Client: A lone tryptophan sits among phenylalanines and leucines at this site on a glycosyltransferase family 4 protein from Eubacteriales. What suits such a surface?

The target's sequence: MKVLIVNAILYTSETHCVKKVSSIDDCMIYDLCLAFQKAGHEVTLFAAEDYRPTEQTEFPFEIVWAKTKLTKLFPANVLPYCPYIRKLLKDRDFDLVITSEVFSLLSLMVVRHARCKVIVWQELAKHNNLLHKLPSKFWYNIIARLFFRDVTVVGRSNNAREFISHYCNNVASTFIDHGVNPDKFRPRADKEKFFIIPSQLIQRKQIDLSIQAFSEFAAENGDYSLYIFGEGEERENLETFAAICGVSDRVKFFGKVPHDTLTEYLAKASAMLVYTRKDNNMISVVESIACATPVVTTSVPYNAAYIKKYQLGIVSDNWGKDELNEIINSNSFYINNCINYREELSDDRRVKQFLELR

The starting minibinder, 81 residues long: LISPDMSPSDKLFTTLVLIAAAMINVARRRTKELWRQYARENGLSEDALNLTEEELDDYFAEGVWDPEQDGPFYRYLRRKR

Backbone model:
């Protein structure tokens, strides 16, 4: 099939607006495009030129880099206006268009002008809080009801599915979350005696609770270490807390490391630890499972549901040393479950899910 | 933008899009004022008072400014203290 994927904004960061990158190989939508191509489809990615990489000039599939216009009226990183999408849809025959978000001018133009099946991939699960949610309420209550009523929509989470169901009539009963490229990860069954935390070092992640649980475990298991990767304002507090817990010699703070280095450590770890107070779909958890590394987590991240269901680790809202003992004593069981499940997290599986909605 | 030659459906489409754009731009301006008020009330530095258009647009587009949680503004505040 000829598949058009419309995703104007290729990458964001929590701390920055548009930032130029040397390559887009790490963008999640790029891996989805590769997976469609691997499945034998002719793929075209439509993206805003603002996100063109500085050094990468050749791509395994067609990318249409579109200029944003009228940016005073349609801000490029809020509601980008790329009028070329209309011409592309008029002049080219596509069998499927996948576009991101109902609250998107590009999606609105796709739904209005496409001559083929359109799937809208909805991530947002609530109204924007700005100005008492009025711009978001206007879009969803007026524009979405008028123009997105019957278009196929699929949520990236259950929360997104529930939210968009108030405004659209043809919402898929399941969701399609972000996948990973499993070829980028090397699962290992031979684990080393350490736990891993790849995280921003911020209060929301509650890494102090993870250190506390590890200290109680380490009193009975003196050959284990805790490896913490990342940066954040809590770094000094967490180092002090490790000292208070008596485990400074076994808790190691690596700072920020290249992603390839992190995935090597992920693959060797006995388990990944999560005590977050609030998170959605944690990509680091997905990467851990792709490395065959079980996850010990609270029920808070959206990942917890499938971790519990498929026994990819342990889910408990107050996990401690008992859960850490269980994850190492039955490590092969949880590792094998991760190996069996990692394909379900793949972009190859997401391609099949999108094609089933066609 | 709107012309007499457009169909009623195209006129409605264009009108609704222009209304949405106007609302978003009003909201962006008011977000900057609310941020300045918040920053003054909390004694933040002059650098914190002067968000760029890009920074403001990112906070709006991602929906991350949340008075209850202070999302990206909370991280910004802690760095600038």
């Amino acid at each position: 099939m000829k598949v058009l994927i419309v995703n104007a904004i290729l990458y964001t960061s929590e701390t920055h607006c548009v930032k130029k990158v040397s390559s887009i190989d790490d963008c999640m939508i790029y891996d989805l495009c590769l997976a469609f191509q691997k499945a034998g489809h002719e793929v075209t990615l439509f993206a805003a030129e603002d996100y063109r990489p500085t050094e990468q000039t050749e791509f395994p599939f067609e990318i249409v880099w579109a200029k944003t216009k009228l940016t005073k009226l349609f801000p490029a990183n809020v509601l980008p206006y790329c009028p070329y999408i209309r011409k592309l849809l008029k002049d080219r025959d596509f069998d499927l268009v996948i576009t991101s978000e109902v609250f998107s001018l590009l999606s609105l133009m796709v739904v209005r002008h496409a001559r083929c099946k359109v799937i809208v991939w909805q991530e947002l699960a609530k109204h924007n809080n700005l100005l008492h949610k009025l711009p978001s309420k206007f879009w969803y209550n007026i524009i979405a009801r008028l123009f997105f009523r019957d278009v196929t929509v699929v949520g990236r989470s259950n929360n997104a599915r529930e939210f968009i169901s108030h405004y659209c009539n043809n919402v898929a009963s399941t969701f399609i979350d972000h996948g990973v490229n499993p070829d980028k990860f090397r699962p290992r069954a031979d684990k080393e005696k350490f736990f891993i935390i790849p995280s921003q070092l911020i209060q929301r992640k509650q890494i102090d609770l993870s250190i506390q649980a590890f200290s109680e475990f380490a009193a009975e298991n003196g050959d284990y270490s805790l490896y913490i990767f990342g940066e954040g304002e809590e770094r000094e507090n967490l180092e002090t807390f490790a000292a208070i817990c008596g485990v400074s010699d076994r808790v190691k703070f690596f700072g920020k490391v290249p992603h390839d280095t992190l995935t090597e450590y992920l693959a060797k770890a006995s388990a990944m630890l999560v005590y977050t107070r609030k998170d959605n779909n944690m990509i680091s958890v997905v990467e851990s499972i792709a490395c065959a590394t079980p996850v010990v987590t609270t029920s808070v991240p959206y990942n917890a549901a499938y971790i519990k269901k498929y026994q990819l680790g342990i889910v408990s809202d107050n996990w401690g040393k008992d859960e850490l003992n269980e994850i190492i004593n039955s490590n092969s069981f949880y590792i094998n479950n991760c190996i069996n499940y990692r394909e379900e997290l793949s972009d190859d599986r997401r391609v099949k899910q999108f094609l089933e909605l066609r | 933008l709107i012309s007499p030659d457009m169909s009623p459906s195209d006129k409605l489409f264009t009108t609704l899009v222009l209304i949405a754009a106007a609302m978003i731009n009003v909201a962006r301006r008011r977000t900057k004022e609310l941020w300045r008020q918040y920053a003054r009330e909390n004694g933040l530095s002059e650098d914190a008072l002067n968000l760029t258009e890009e920074e403001l647009d990112d906070y709006f587009a991602e929906g991350v400014w949340d008075p209850e949680q202070d999302g990206p503004f909370y991280r910004y505040l802690r760095r600038k203290r």

Consultant: The binder begins with helix 1 along that greasy patch and helix 2 beside the target's N77 and V78. Every structure and binding effect discussed here is predicted by computer, and none is measured at the bench.

Client: The first step is F13E+A21V+R75L. Binder F13 rests on target L108, R112 and F147, A21 on L73 and F74, and R75 lies near the target's like-charged R204.

Consultant: It is predicted to impair binding, so the start remains the incumbent. No reliable bound structure emerges. Putting a charge where an aromatic ring meets mostly nonpolar partners is a plausible cause, though no swap is isolated.

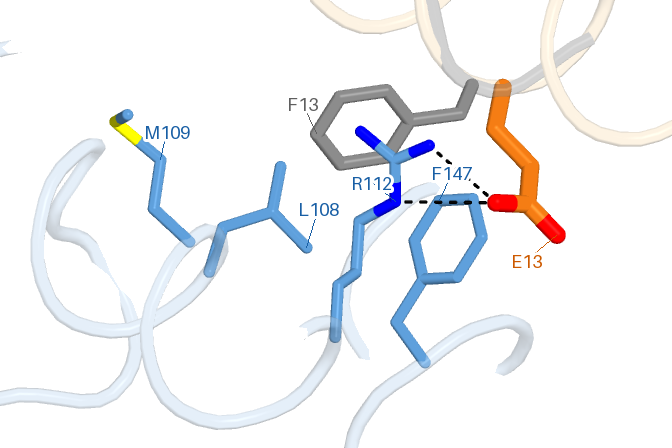
F13E beside target L108, R112 and F147, with the old side chain gray, the new one orange and target residues blue. These views use one predicted model apiece and draw its polar contacts as dashes; only those that persist from model to model count as bonds in the text.

Client: What about S9E+A27W+A61L? S9 grazes target R112, A27 sits against L130 and L131, and A61 brushes N77 and V78.

Consultant: This underperforms in silico. Its placement is uncertain, but tryptophan may be too bulky for the alanine's space.

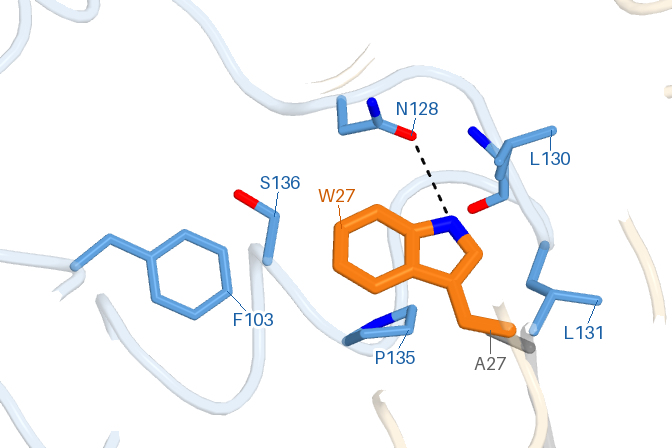
A27W among target F103, L130, L131 and P135.

Client: And R28L+D57E+G63D? R28 leans on target P75 and D57 on V78, while G63 has no lasting partner.

Consultant: Those swaps are expected to hurt. With no dependable arrangement to inspect, the contacts cannot say why.

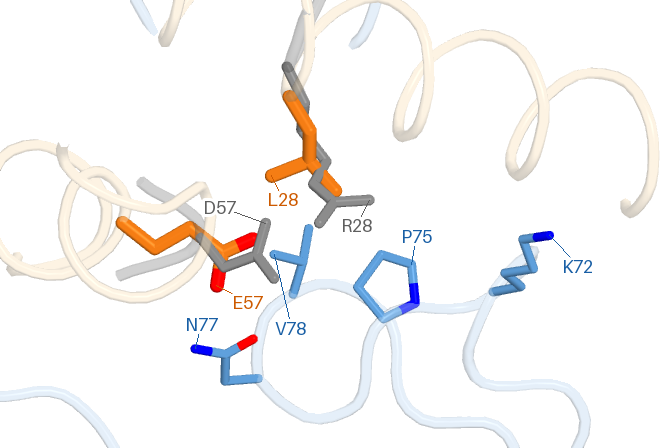
D57E and R28L overlaid on the incumbent's pose, near target K72, P75, N77 and V78.

Client: Next is E54L+R75M. E54 skims target N77, and R75 is the arginine near target R204.

Consultant: The pair is predicted to be deleterious, and the binder finds no convincing position. Removing a possible charge repulsion apparently isn't enough here.

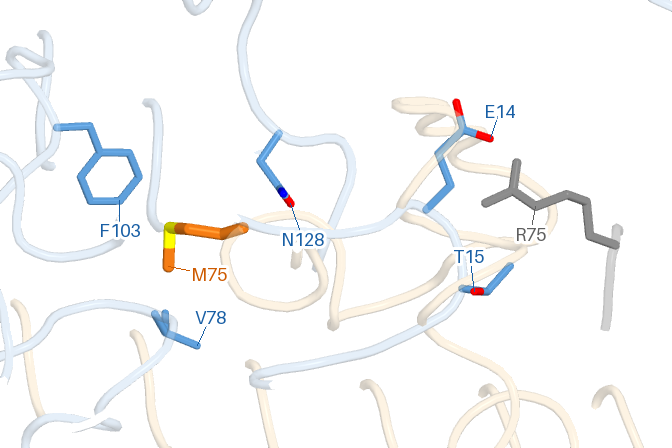
R75M overlaid on the incumbent's pose, with target E14, T15, V78, F103 and N128.

Client: How does M23F+R30W+W65T fare? M23 nestles against target L134, P135 and F138, R30 has no stable contact, and W65 just reaches L130.

Consultant: It underperforms the start in silico, and the complex is poorly defined. A rigid ring may fit worse than flexible methionine, but either other swap could be responsible.

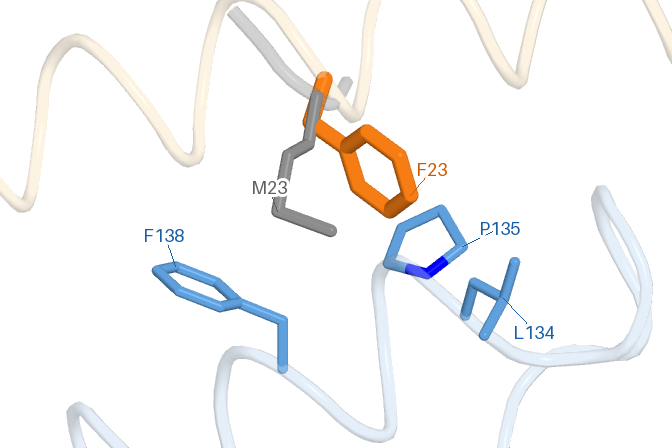
M23F against target L134, P135 and F138.

Client: Then E54D+V64R, both in helix 2. E54 lightly touches target N77, and V64 has no consistent partner.

Consultant: This is predicted to improve binding and becomes the incumbent. D54 holds no steady contact, and R64 only brushes target N77, V78 and N128. Elsewhere, binder E55 and D58 meet target H16 and binder E68 meets K278, while A27 leaves target L130. The benefit may come from these indirect adjustments.

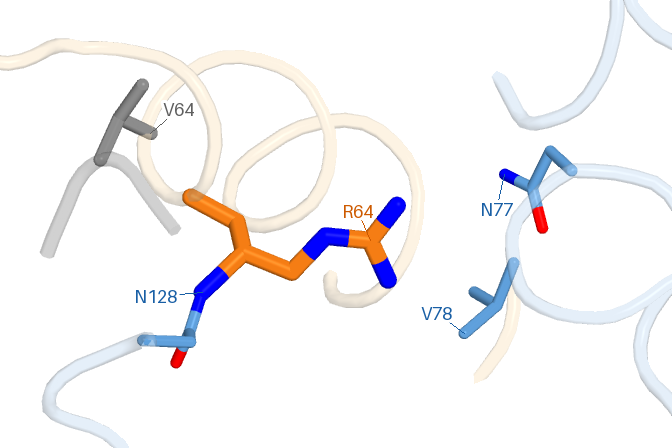
V64R near target N77, V78 and N128.

Client: From there, A20G+E68D+R81F? A20 lies against target F138 and the tryptophan, W139. E68 contacts target K278, and R81 contacts H132.

Consultant: It is expected to hurt badly, leaving no trustworthy pose. Glycine may loosen helix 1 while removing a methyl group from the aromatic patch.

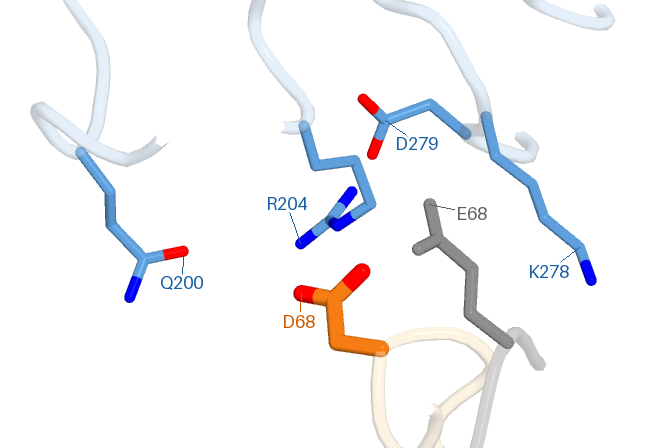
E68D overlaid on the incumbent's pose, near target R204, K278 and D279.

Client: What of I24L+R64V+R81F? I24 touches target F103, R64 grazes N77, V78 and N128, and R81 rests on H132.

Consultant: It outperforms the incumbent in silico by a wide margin, and all three swaps carry forward. L24 contacts target F103 and P135, and the restored V64 now fits against V78, F103 and L130. F81 lies on target L130 and L131, its backbone hydrogen-bonding to H132. Binder R28 and W65 gain hydrogen bonds to the target backbone at K72 and N77, and F60 reaches V78, though T31 loses L130. Broader hydrophobic packing probably explains the gain, which belongs to the set.

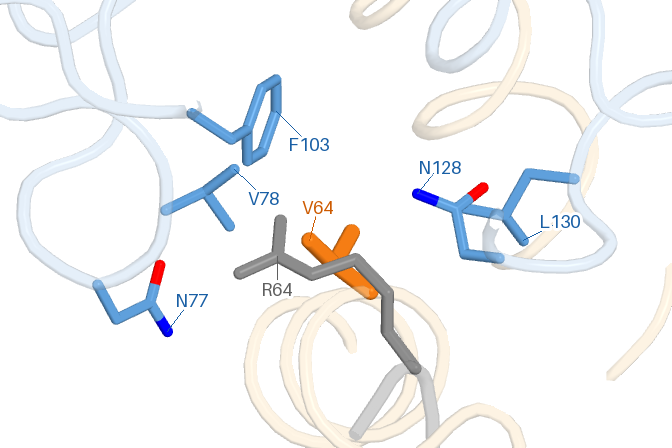
R64V among target V78, F103 and L130.

Client: Now N25F+V64D. N25 hydrogen-bonds to the backbone of target L73, and V64 has those nonpolar partners.

Consultant: Binding is predicted to be severely impaired, with no clear docking position. Phenylalanine's side chain cannot make that bond, and burying aspartate is costly, so either could be to blame.

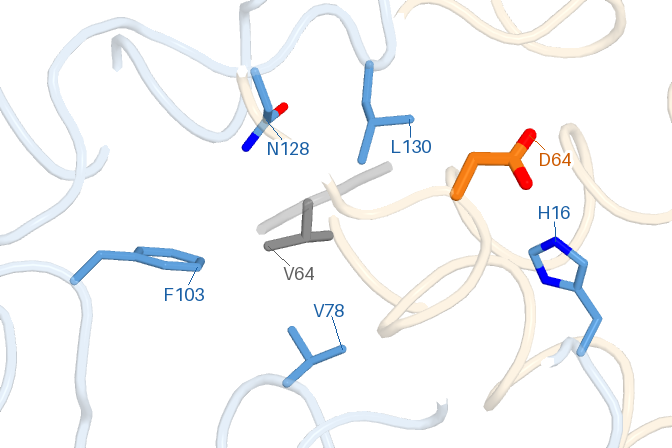
V64D overlaid on the incumbent's pose, beside target V78, F103 and L130.

Client: And L24E+D58E+P67F? L24 sits on target F103 and P135, D58 touches H16 and hydrogen-bonds to N77, and P67 meets K126.

Consultant: This is predicted to be strongly deleterious. The new contacts are uncertain, but a charge at hydrophobic position 24 is a likely contributor.

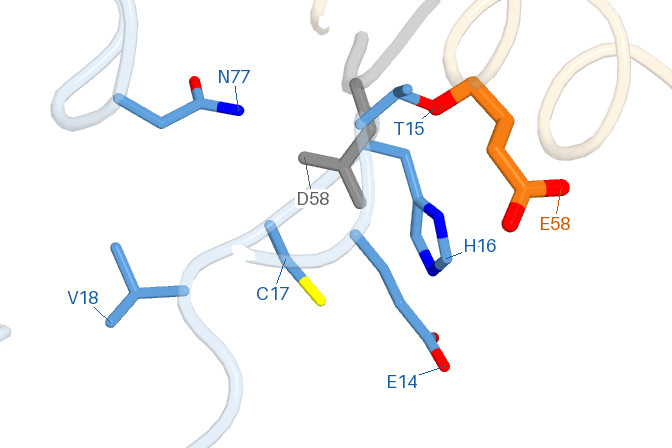
D58E near target H16, C17 and N77.

Client: How about F60M+E68D? F60 contacts target V78 and L130, and E68 now forms a salt bridge with target K126.

Consultant: It underperforms in silico. Both new residues keep those partners, and binder L24 even adds target V78 and L79, so the contacts don't explain the result.

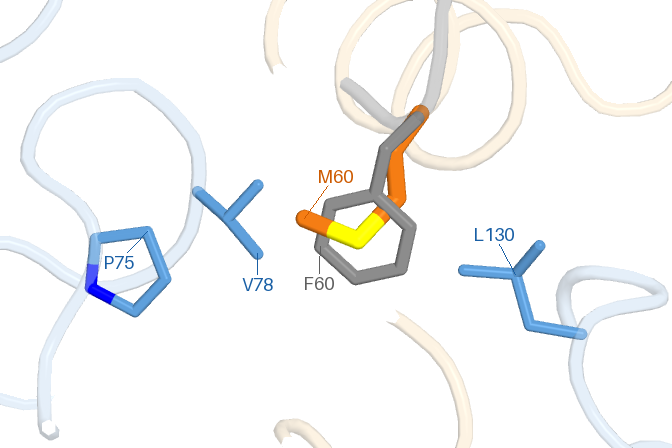
F60M beside target P75, V78 and L130.

Client: Next, A20H+L24K. A20 faces target F138 and W139, and L24 faces F103 and P135.

Consultant: The pair is expected to hurt greatly, and no credible complex forms in the model. Larger polar side chains probably suit neither nonpolar spot.

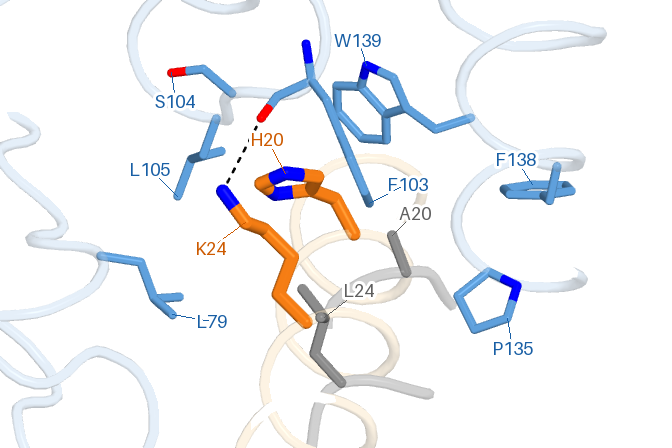
A20H and L24K among target F103, P135, F138 and W139.

Client: What about Y59L+E68D+Q69N? Y59 leans on target H16, E68 pairs with K126, and Q69 skims R204.

Consultant: This is predicted to be beneficial and takes over as incumbent. L59 and N69 have no lasting contacts, but D68 forms salt bridges with both target K126 and K278, plus a backbone hydrogen bond to R204. The shorter acid may suit this basic cluster. Yet E68D also appears in two losing steps, so any benefit seems to depend on the accompanying swaps.

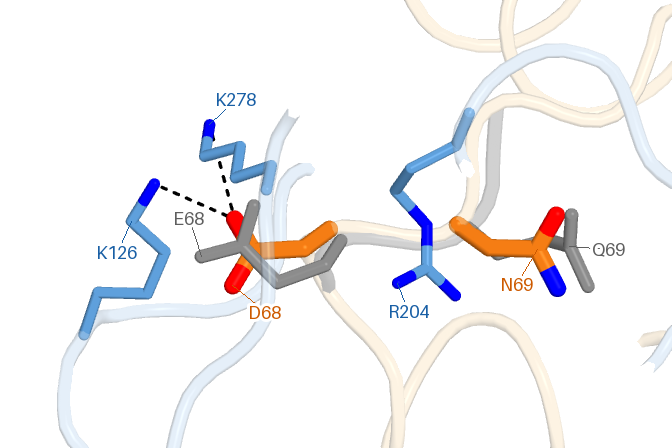
E68D and Q69N near target K126, R204 and K278.

Client: Then L24F+D70L+R75A? L24 now contacts target L79, F103 and P135, D70 makes a salt bridge with R277, and R75 grazes Q203.

Consultant: It heavily underperforms in silico, without a settled pose. Crowding at position 24 and the loss of the acid at 70 are both plausible reasons.

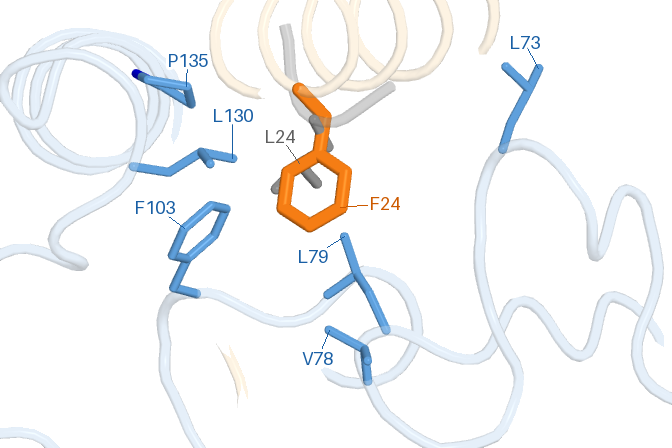
L24F among target L79, F103 and P135.

Client: And M23I+V26W+G71K? M23 lies on target L134, P135 and F138, V26 touches L131, and G71 brushes E233.

Consultant: These are predicted to impair binding sharply. I23 keeps its partners, W26 adds target L134, and K71 holds nothing steadily, but the binder shifts. Its A27 and R30 gain contacts, while L16 loses target I143, L24 loses F103, and R28 loses its bond to K72. The bulky tryptophan may lever helix 1 out of place.

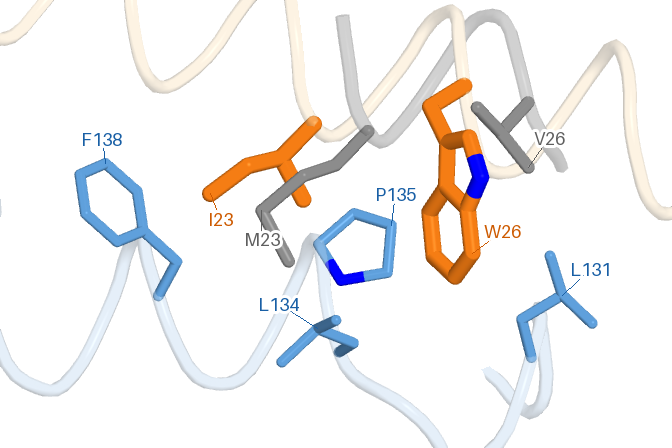
M23I and V26W against target L131, L134, P135 and F138.

Client: What of D57N+F60S+A61H? D57 has a backbone hydrogen bond to target N77, F60 rests on V78 and L130, and A61 touches N77.

Consultant: The set is expected to hurt a great deal. N57 and S60 make only glancing contacts, and H61 makes no stable one. Binder V64 loses target V78, and R28 and W65 lose their bonds to the target backbone, suggesting that this stretch of helix 2 supports the surrounding interface.

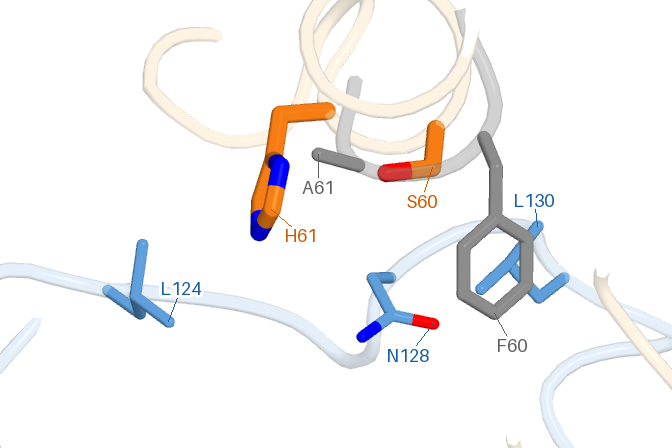
A61H and F60S with the old binder overlaid on the new pose, near target L124, N128 and L130.

Client: Which design comes out best overall?

Consultant: The incumbent from the Y59L+E68D+Q69N step, which far outperforms the start in silico. It carries I24L+E54D+Y59L+E68D+Q69N+R81F, with position 64 back at valine.

Its sequence: LISPDMSPSDKLFTTLVLIAAAMLNVARRRTKELWRQYARENGLSEDALNLTEDELDDLFAEGVWDPDNDGPFYRYLRRKF

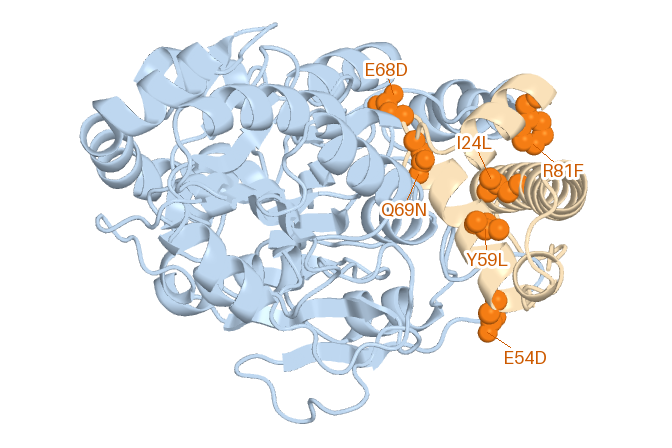
The final complex, with the target pale blue, the binder pale orange and side chains that differ from the start as orange spheres.

Client: So what does this target want from a binder?

Consultant: The predictions favor a nonpolar face on helix 1, built from F13, L16, V17, I19, A21 and M23, with small A20 against target F138 and W139 and medium-sized L24 against F103. Hydrophobic binder F60, V64, W65 and F81 extend that surface around target V78, F103 and L130.

At the edges, they favor hydrogen bonds from binder N25, R28, D57, D58 and W65 to the target loop spanning K72 to N77. They also favor binder acids facing target bases: D10 with R112, D68 with K126 and K278, and D70 with R277.

They disfavor sets that put charge at binder positions 13 or 24, aspartate at 64, glycine or histidine at 20, serine at 60, or large rings at 23 through 27. Every step combines swaps, so each of those individual cautions remains an inference.